Researcher: The target is a DUF4136 domain-containing protein from unclassified Wenzhouxiangella: MYRCLAVILIATLTACGGTQVRPYGEHYSPTLPGEVEVFYSFPHEEHNKIGAVDVKRYKPGFSKPTVYDAVEKLQEAGAELGAHAVVVVDSQNIDDRVIRVTAEAIRWPD

The starting minibinder is: LLEYLLRRYQGASGPERAALRRAIRRVLRLARRRGQISQEQFQRPAHALGYDTDVERAVREVIRALAQ

Modelled complex:
Amino acid sequence: MYRCLAVILIATLTACGGTQVRPYGEHYSPTLPGEVEVFYSFPHEEHNKIGAVDVKRYKPGFSKPTVYDAVEKLQEAGAELGAHAVVVVDSQNIDDRVIRVTAEAIRWPD
Amino acid sequence: LLEYLLRRYQGASGPERAALRRAIRRVLRLARRRGQISQEQFQRPAHALGYDTDVERAVREVIRALAQ
């Protein structure tokens, strides 16, 4: 039984580079990243906030990254928390190649 | 199924509309999980449902995609 715990701990340590997740309380089973909805302002529909997500996205090339470039990382981080959706609350270009995006992870009621 | 839910949604309000929104989301998630629609084809109607704006147009795009 301890083999599964050791694998989980190792994977957690390797994920610390540019993505951070912070649950607000209750832990939820992970959702699928491909099913995580992405909003750029809080939806009008009733929802429960379950945690915070902080991602950094590196984009090589001539143009600065935008929030769109971070969407996949946001979905992966939200899914780890068990989110149905993430809501972008802030973004900041750290430099010409890196954007930092923060989001709220939410679940729909039911 | 999705067309039926969409027609019901257009005439619904209050708790019925909220329940139909959740039902449409479940169908969209299933279609996404089965690989029947792309990420963009999933996000557009999900967005429309979250803001309750252009839901008919967004969901009909999915209905057309599933009919392919």
């Amino acid at each position: 039984m301890y083999r599964c715990l050791a694998v989980i701990l190792i994977a957690t340590l390797t994920a610390c580079g540019g993505t951070q997740v912070r649950p607000y309380g209750e832990h939820y089973s992970p959702t699928l990243p491909g099913e995580v909805e992405v909003f750029y302002s809080f939806p009008h529909e009733e929802h429960n906030k379950i945690g915070a997500v902080d991602v950094k996205r590196y984009k090589p090339g001539f143009s600065k990254p935008t929030v769109y470039d971070a969407v996949e990382k946001l979905q992966e981080a939200g899914a780890e928390l068990g989110a149905h959706a993430v809501v972008v609350v802030d973004s900041q270009n750290i430099d010409d190649r890196v954007i930092r995006v923060t989001a709220e992870a939410i679940r729909w009621p039911d | 199924l999705l067309e039926y839910l969409l027609r019901r949604y257009q005439g619904a309000s209050g708790p019925e509309r909220a329940a139909l929104r959740r039902a449409i989301r479940r169908v969209l998630r299933l279609a996404r999980r089965r690989g029947q629609i792309s990420q963009e084809q999933f996000q557009r109607p999900a967005h429309a449902l979250g803001y309750d704006t252009d839901v008919e147009r967004a969901v009909r795009e999915v209905i057309r995609a599933l009919a392919q």

Modeller: Every structure and outcome here comes from a computer prediction, and none has been confirmed by experiment.

Researcher: What does G to Q at position 50 of the binder do?

Modeller: It scores far below the starting design. Binder G50, in helix 3, makes a backbone-to-backbone hydrogen bond with target H44, while the variant has no dependable placement. So close an approach probably leaves no room for a side chain.

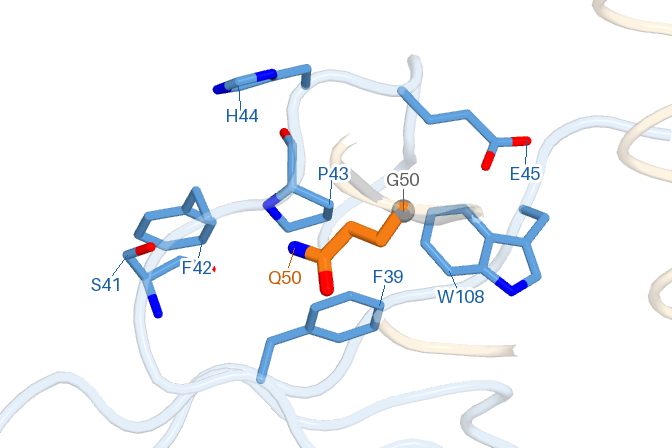
G to Q at position 50, overlaid on the earlier pose near target H44 and E45, with the old residue gray, the new orange and the target blue. Only one of the repeated predictions is pictured each time, with dashes for its possible hydrogen bonds; a bond that most other predictions lack is treated as absent in the text.

Researcher: What about Q to G at position 39 with T to V at position 53?

Modeller: The pair scores above the start and becomes the incumbent. Helix 3 gives up the hydrogen bond from Q39 to target Q75, and loop position 53 makes no lasting target contact either way. The contacts don't explain the gain, and neither edit can be credited alone.

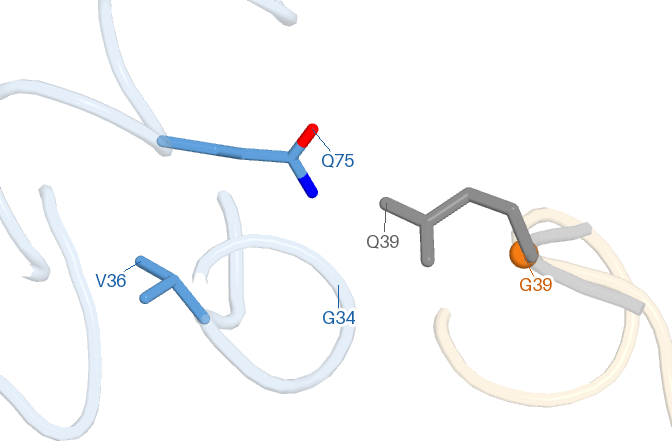
Q to G at position 39, with target G34, V36 and Q75.

Researcher: On that incumbent, Q to P at position 43 with L to K at position 49?

Modeller: Together they are predicted to be very harmful. In helix 3, Q43 hydrogen-bonds to the backbone of target V36 and V38 and rests against E37, while L49 only grazes target E45. The variant's position is uncertain. Proline cannot make those bonds and tends to disrupt helices, but this pair doesn't separate the blame.

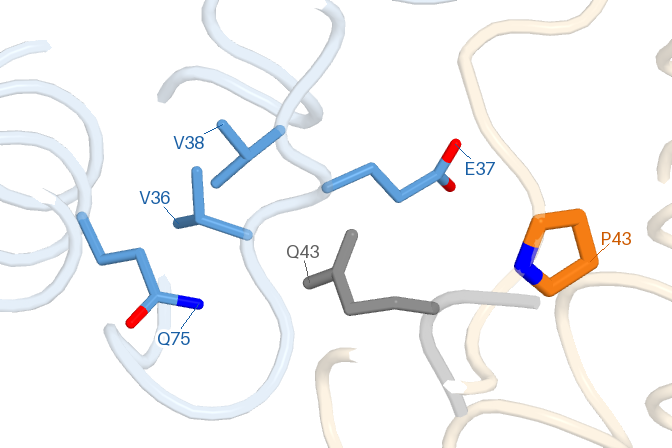
Q to P at position 43, overlaid on the earlier pose beside target V36, E37 and V38.

Researcher: R to N at position 33 with A to N at position 46?

Modeller: This variant falls far below the incumbent and cannot be placed reliably. R33, in helix 2, lies against target L32 and forms a salt bridge with E35; A46, in helix 3, sits against target E37. Lost charge, crowding or both could be responsible.

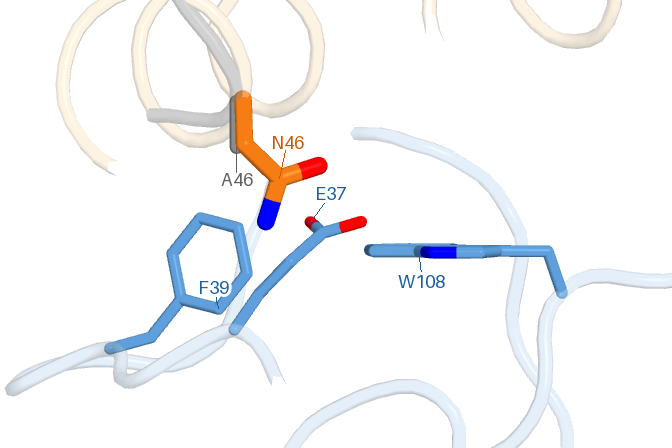
A to N at position 46, overlaid on the earlier pose near target E37, F39 and W108.

Researcher: Q to Y at position 43?

Modeller: Tyrosine is predicted to be very harmful, leaving the docking unresolved. Glutamine's amide can both donate and accept hydrogen bonds, which suits the backbone of target V36 and V38. A bulky ring probably cannot reproduce that fit.

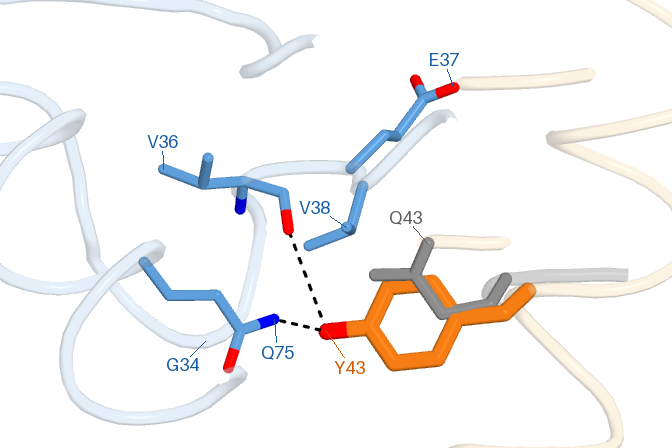
Q to Y at position 43, with target V36, E37 and V38.

Researcher: R to Y at position 29?

Modeller: It scores far below the incumbent. R29, in helix 2, leans on target E35, whereas the tyrosine variant finds no clear seat. A flexible, positive side chain may suit this acidic patch better.

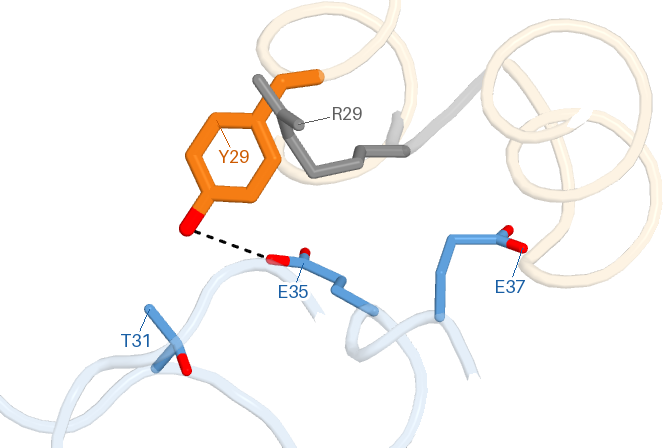
R to Y at position 29, with target T31, E35 and E37.

Researcher: And R to Y at position 25?

Modeller: The prediction is strongly harmful, with no trustworthy arrangement. From helix 2, R25 forms salt bridges with target E37 and E45 and lies against W108. Tyrosine could offer a surface for packing, but presumably cannot replace the charge.

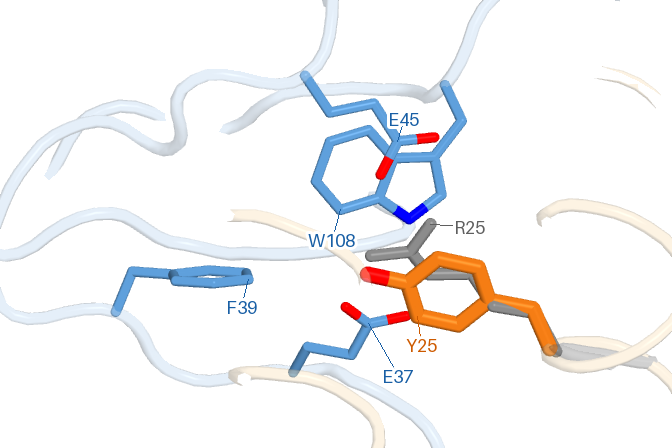
R to Y at position 25, overlaid on the earlier pose among target E37, E45 and W108.

Researcher: What happens with L to K at position 49 alone?

Modeller: That scores far below the incumbent too, with the placement in doubt, so this edit is damaging even without proline at 43. Leucine's faint contact with target E45 doesn't explain it. Perhaps the binder's own packing needs a nonpolar residue here.

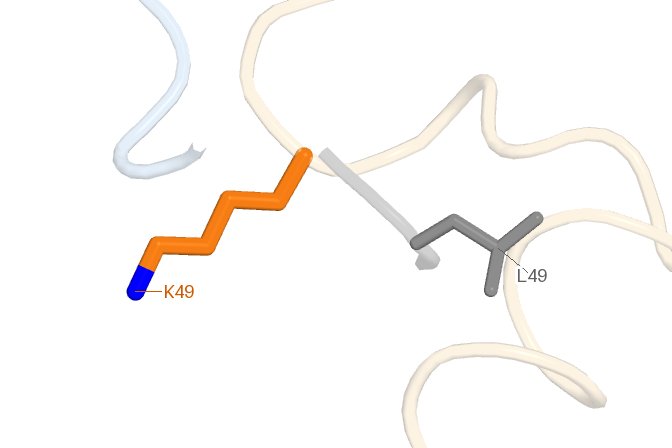
L to K at position 49, overlaid on the earlier pose, with no target residue close enough to draw.

Researcher: A to M at position 31?

Modeller: Methionine scores below the incumbent. Neither residue at this helix 2 position keeps contact with the target. Elsewhere, binder R29 gains a salt bridge to target E37 and a hydrogen bond to the E35 backbone, while binder R21 loses its salt bridge to target E45. The extra bulk may shift the helix.

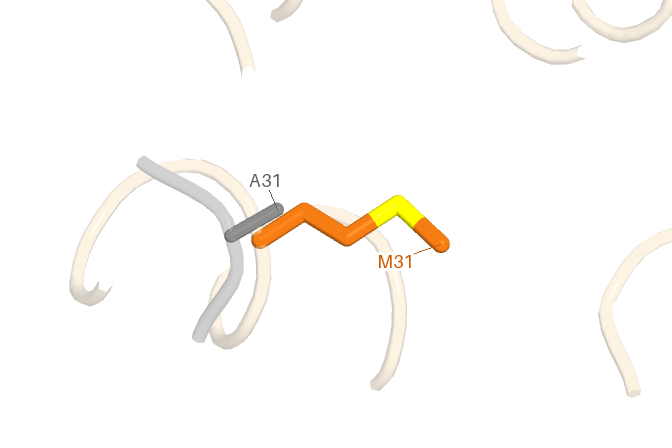
A to M at position 31, with no target residue close enough to draw.

Researcher: R to H at position 22?

Modeller: It is predicted to be harmless but scores about level, so the incumbent stays. R22, in helix 2, only brushes target P109 and D110; histidine hydrogen-bonds to the P109 backbone. This arginine's charge appears dispensable.

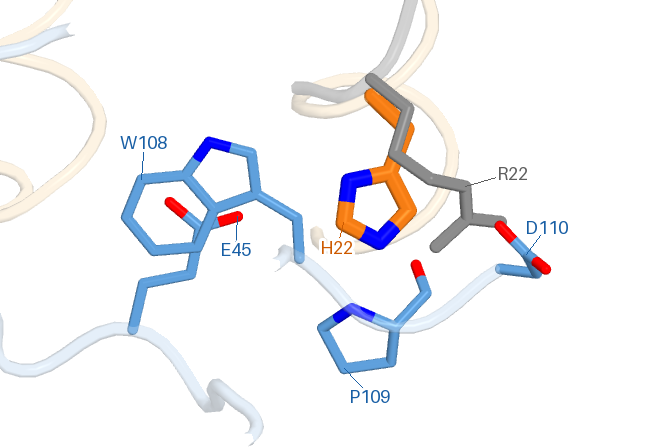
R to H at position 22, with target W108, P109 and D110.

Researcher: R to I at position 29?

Modeller: Isoleucine is predicted to be very harmful. Arginine's contact with target E35 gives way to an uncertain complex. Both replacements here are uncharged, which suggests that nonpolar bulk is no substitute beside a glutamate.

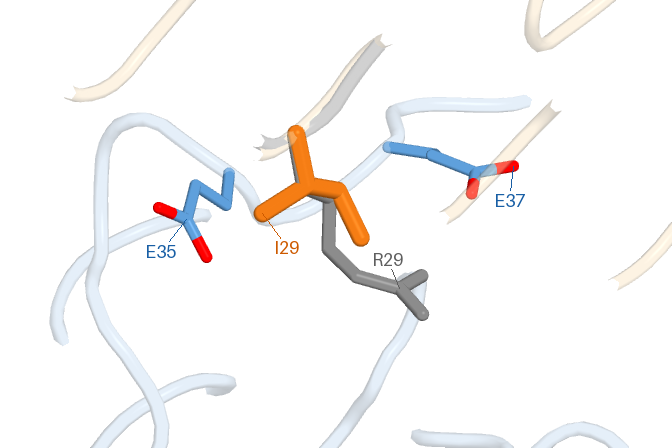
R to I at position 29, overlaid on the earlier pose beside target E35 and E37.

Researcher: F to M at position 42?

Modeller: The variant lands far below the incumbent. F42, in helix 3, spans target E35 and E37; methionine hardly reaches E37. Binder R25 loses its packing and salt bridge with E37 and settles against target E45. Binder R29 trades packing against E35 for a salt bridge and a hydrogen bond to its backbone. The broad ring may hold this patch in register.

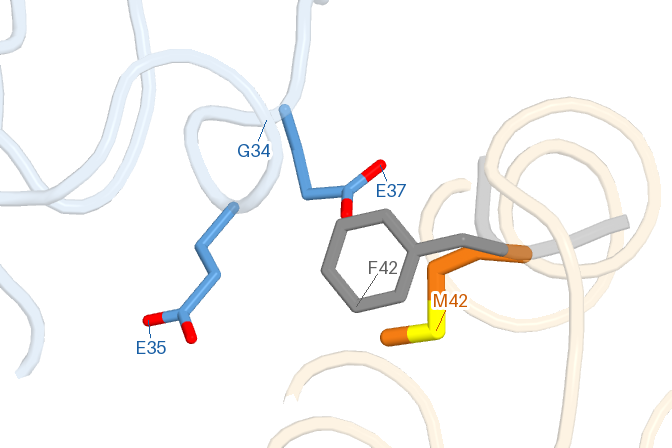
F to M at position 42, with target G34, E35 and E37.

Researcher: R to E at both positions 22 and 25?

Modeller: The double edit is predicted to be severely harmful, with no convincing docking. R22 skims target D110, and R25 pairs with target E37 and E45, so glutamates would probably be repelled. Earlier variants make position 25 the likelier cause, though neither edit is isolated.

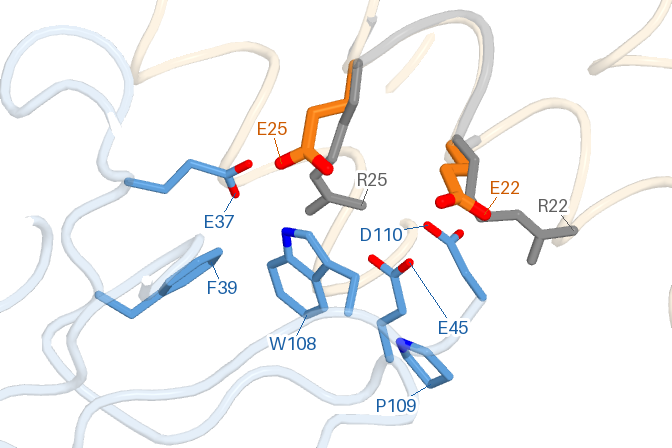
R to E at positions 22 and 25, overlaid on the earlier pose near target E37, E45 and D110.

Researcher: G to L at position 50?

Modeller: Leucine scores far below glycine and leaves the binder without a settled position. In the incumbent, G50's backbone hydrogen-bonds to the backbone of target H44 and E45. As with glutamine, crowding is the likely problem.

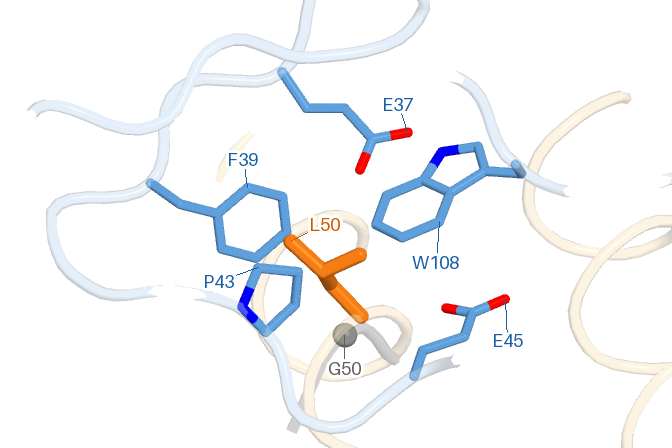
G to L at position 50, overlaid on the earlier pose near target F39, P43 and E45.

Researcher: R to V at position 33?

Modeller: This edit is predicted to be very harmful, and the complex becomes doubtful. Arginine offers a long stem to target L32 and a charged tip to E35. Valine, short and neutral, probably cannot serve both.

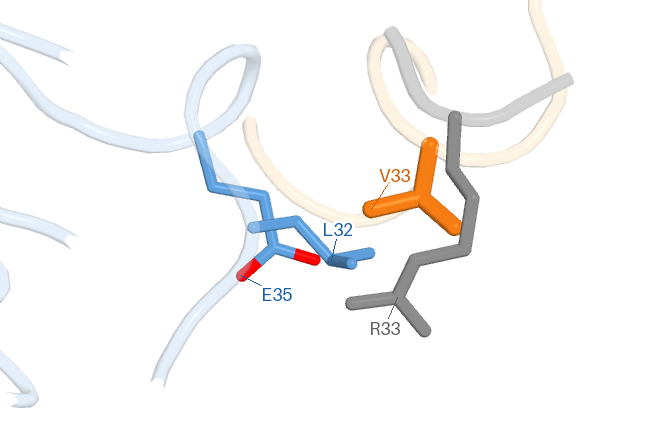
R to V at position 33, with target L32 and E35.

Researcher: G to T at position 50?

Modeller: Threonine also scores far below the incumbent, without a reliable fit. Polar and nonpolar replacements fare alike, suggesting that any added bulk obstructs the backbone bonds to target H44 and E45.

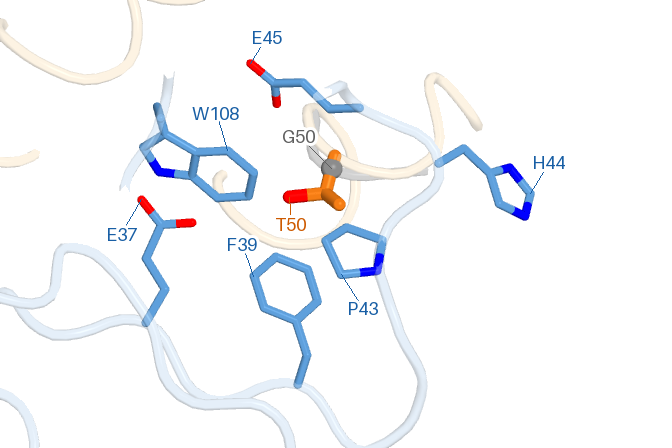
G to T at position 50, overlaid on the earlier pose near target P43, H44 and E45.

Researcher: R to Q at position 25?

Modeller: Glutamine is predicted to be strongly harmful, and no firm pose emerges. It can hydrogen-bond, but lacks the reach and charge that likely let arginine bridge target E37 and E45.

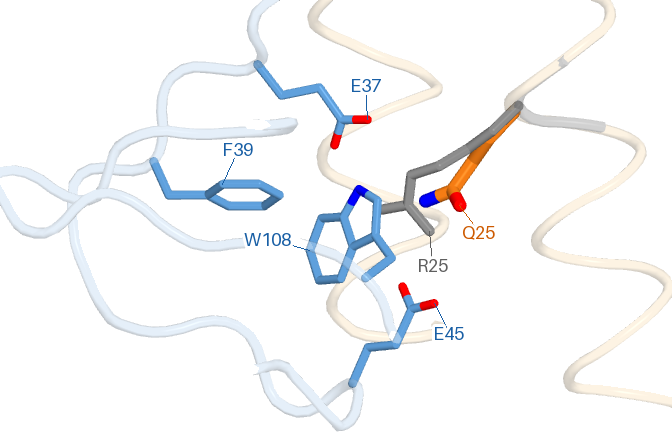
R to Q at position 25, overlaid on the earlier pose among target E37, E45 and W108.

Researcher: L to M at position 49?

Modeller: It scores above the incumbent and replaces it. Methionine grazes target E45 just as leucine does, so the contacts don't account for the gain. Set beside lysine, it suggests a preference for an uncharged, nonpolar side chain.

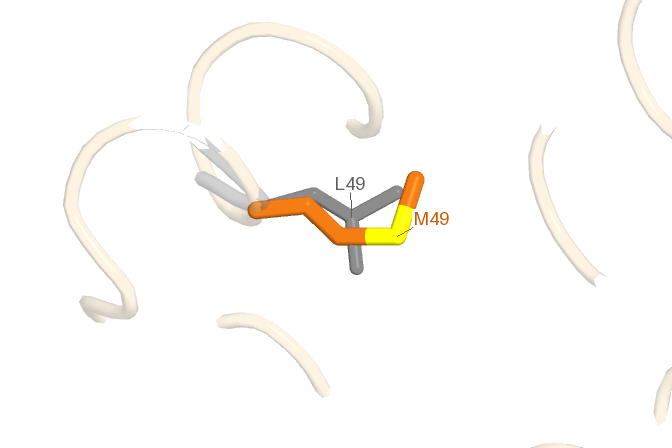
L to M at position 49, with no target residue close enough to draw.

Researcher: With that carried forward, H to Q at position 47?

Modeller: The edit is predicted to be helpful and is kept. In the incumbent, H47 of helix 3 rests against target F39. Glutamine preserves that and adds a hydrogen bond to the target V38 backbone, perhaps because its flexible amide aligns more easily. Binder R29 gains a salt bridge to target E37, and binder Y51 gains a hydrogen bond to the target Y40 backbone while losing its packing against H44.

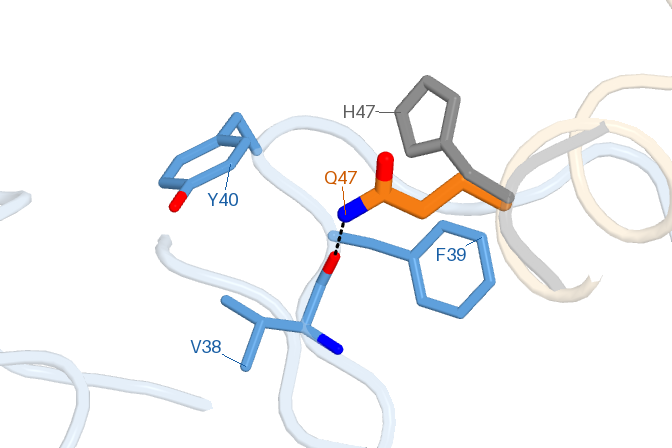
H to Q at position 47, with target V38, F39 and Y40.

Researcher: Which design comes out best?

Modeller: That last variant, with G39, Q47, M49 and V53. It scores far above the start, and its interface is confidently predicted: LLEYLLRRYQGASGPERAALRRAIRRVLRLARRRGQISGEQFQRPAQAMGYDVDVERAVREVIRALAQ

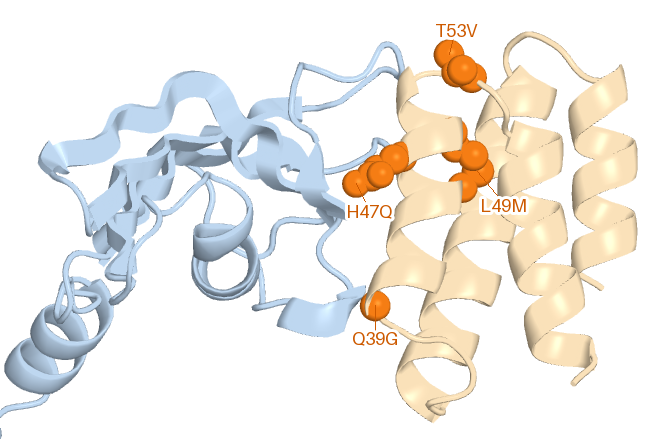
The final complex, with the target pale blue, the binder pale orange and side chains that differ from the start as orange spheres.

Researcher: What does this target want from a binder?

Modeller: The predictions favor arginines along helix 2, facing target E35, E37 and E45. Binder R25, R29 and R33 each lose heavily when replaced by the neutral residues tried, whereas position 22 accepts histidine. Binder R21 also pairs with target E45.

On helix 3, they favor an aromatic ring at 42, glutamines at 43 and 47 to hydrogen-bond with the target backbone at V36 and V38, and glycine at 50 for the close approach to target H44 and E45. Binder A46 sits against target E37, and Y51 against target F39 and P43, though neither is edited alone.

The predictions argue against removing the central positive charges, giving position 50 a side chain, or putting tyrosine at 43 or methionine at 31 or 42. Position 49, despite its slight contact with the target, does best with methionine and should avoid lysine.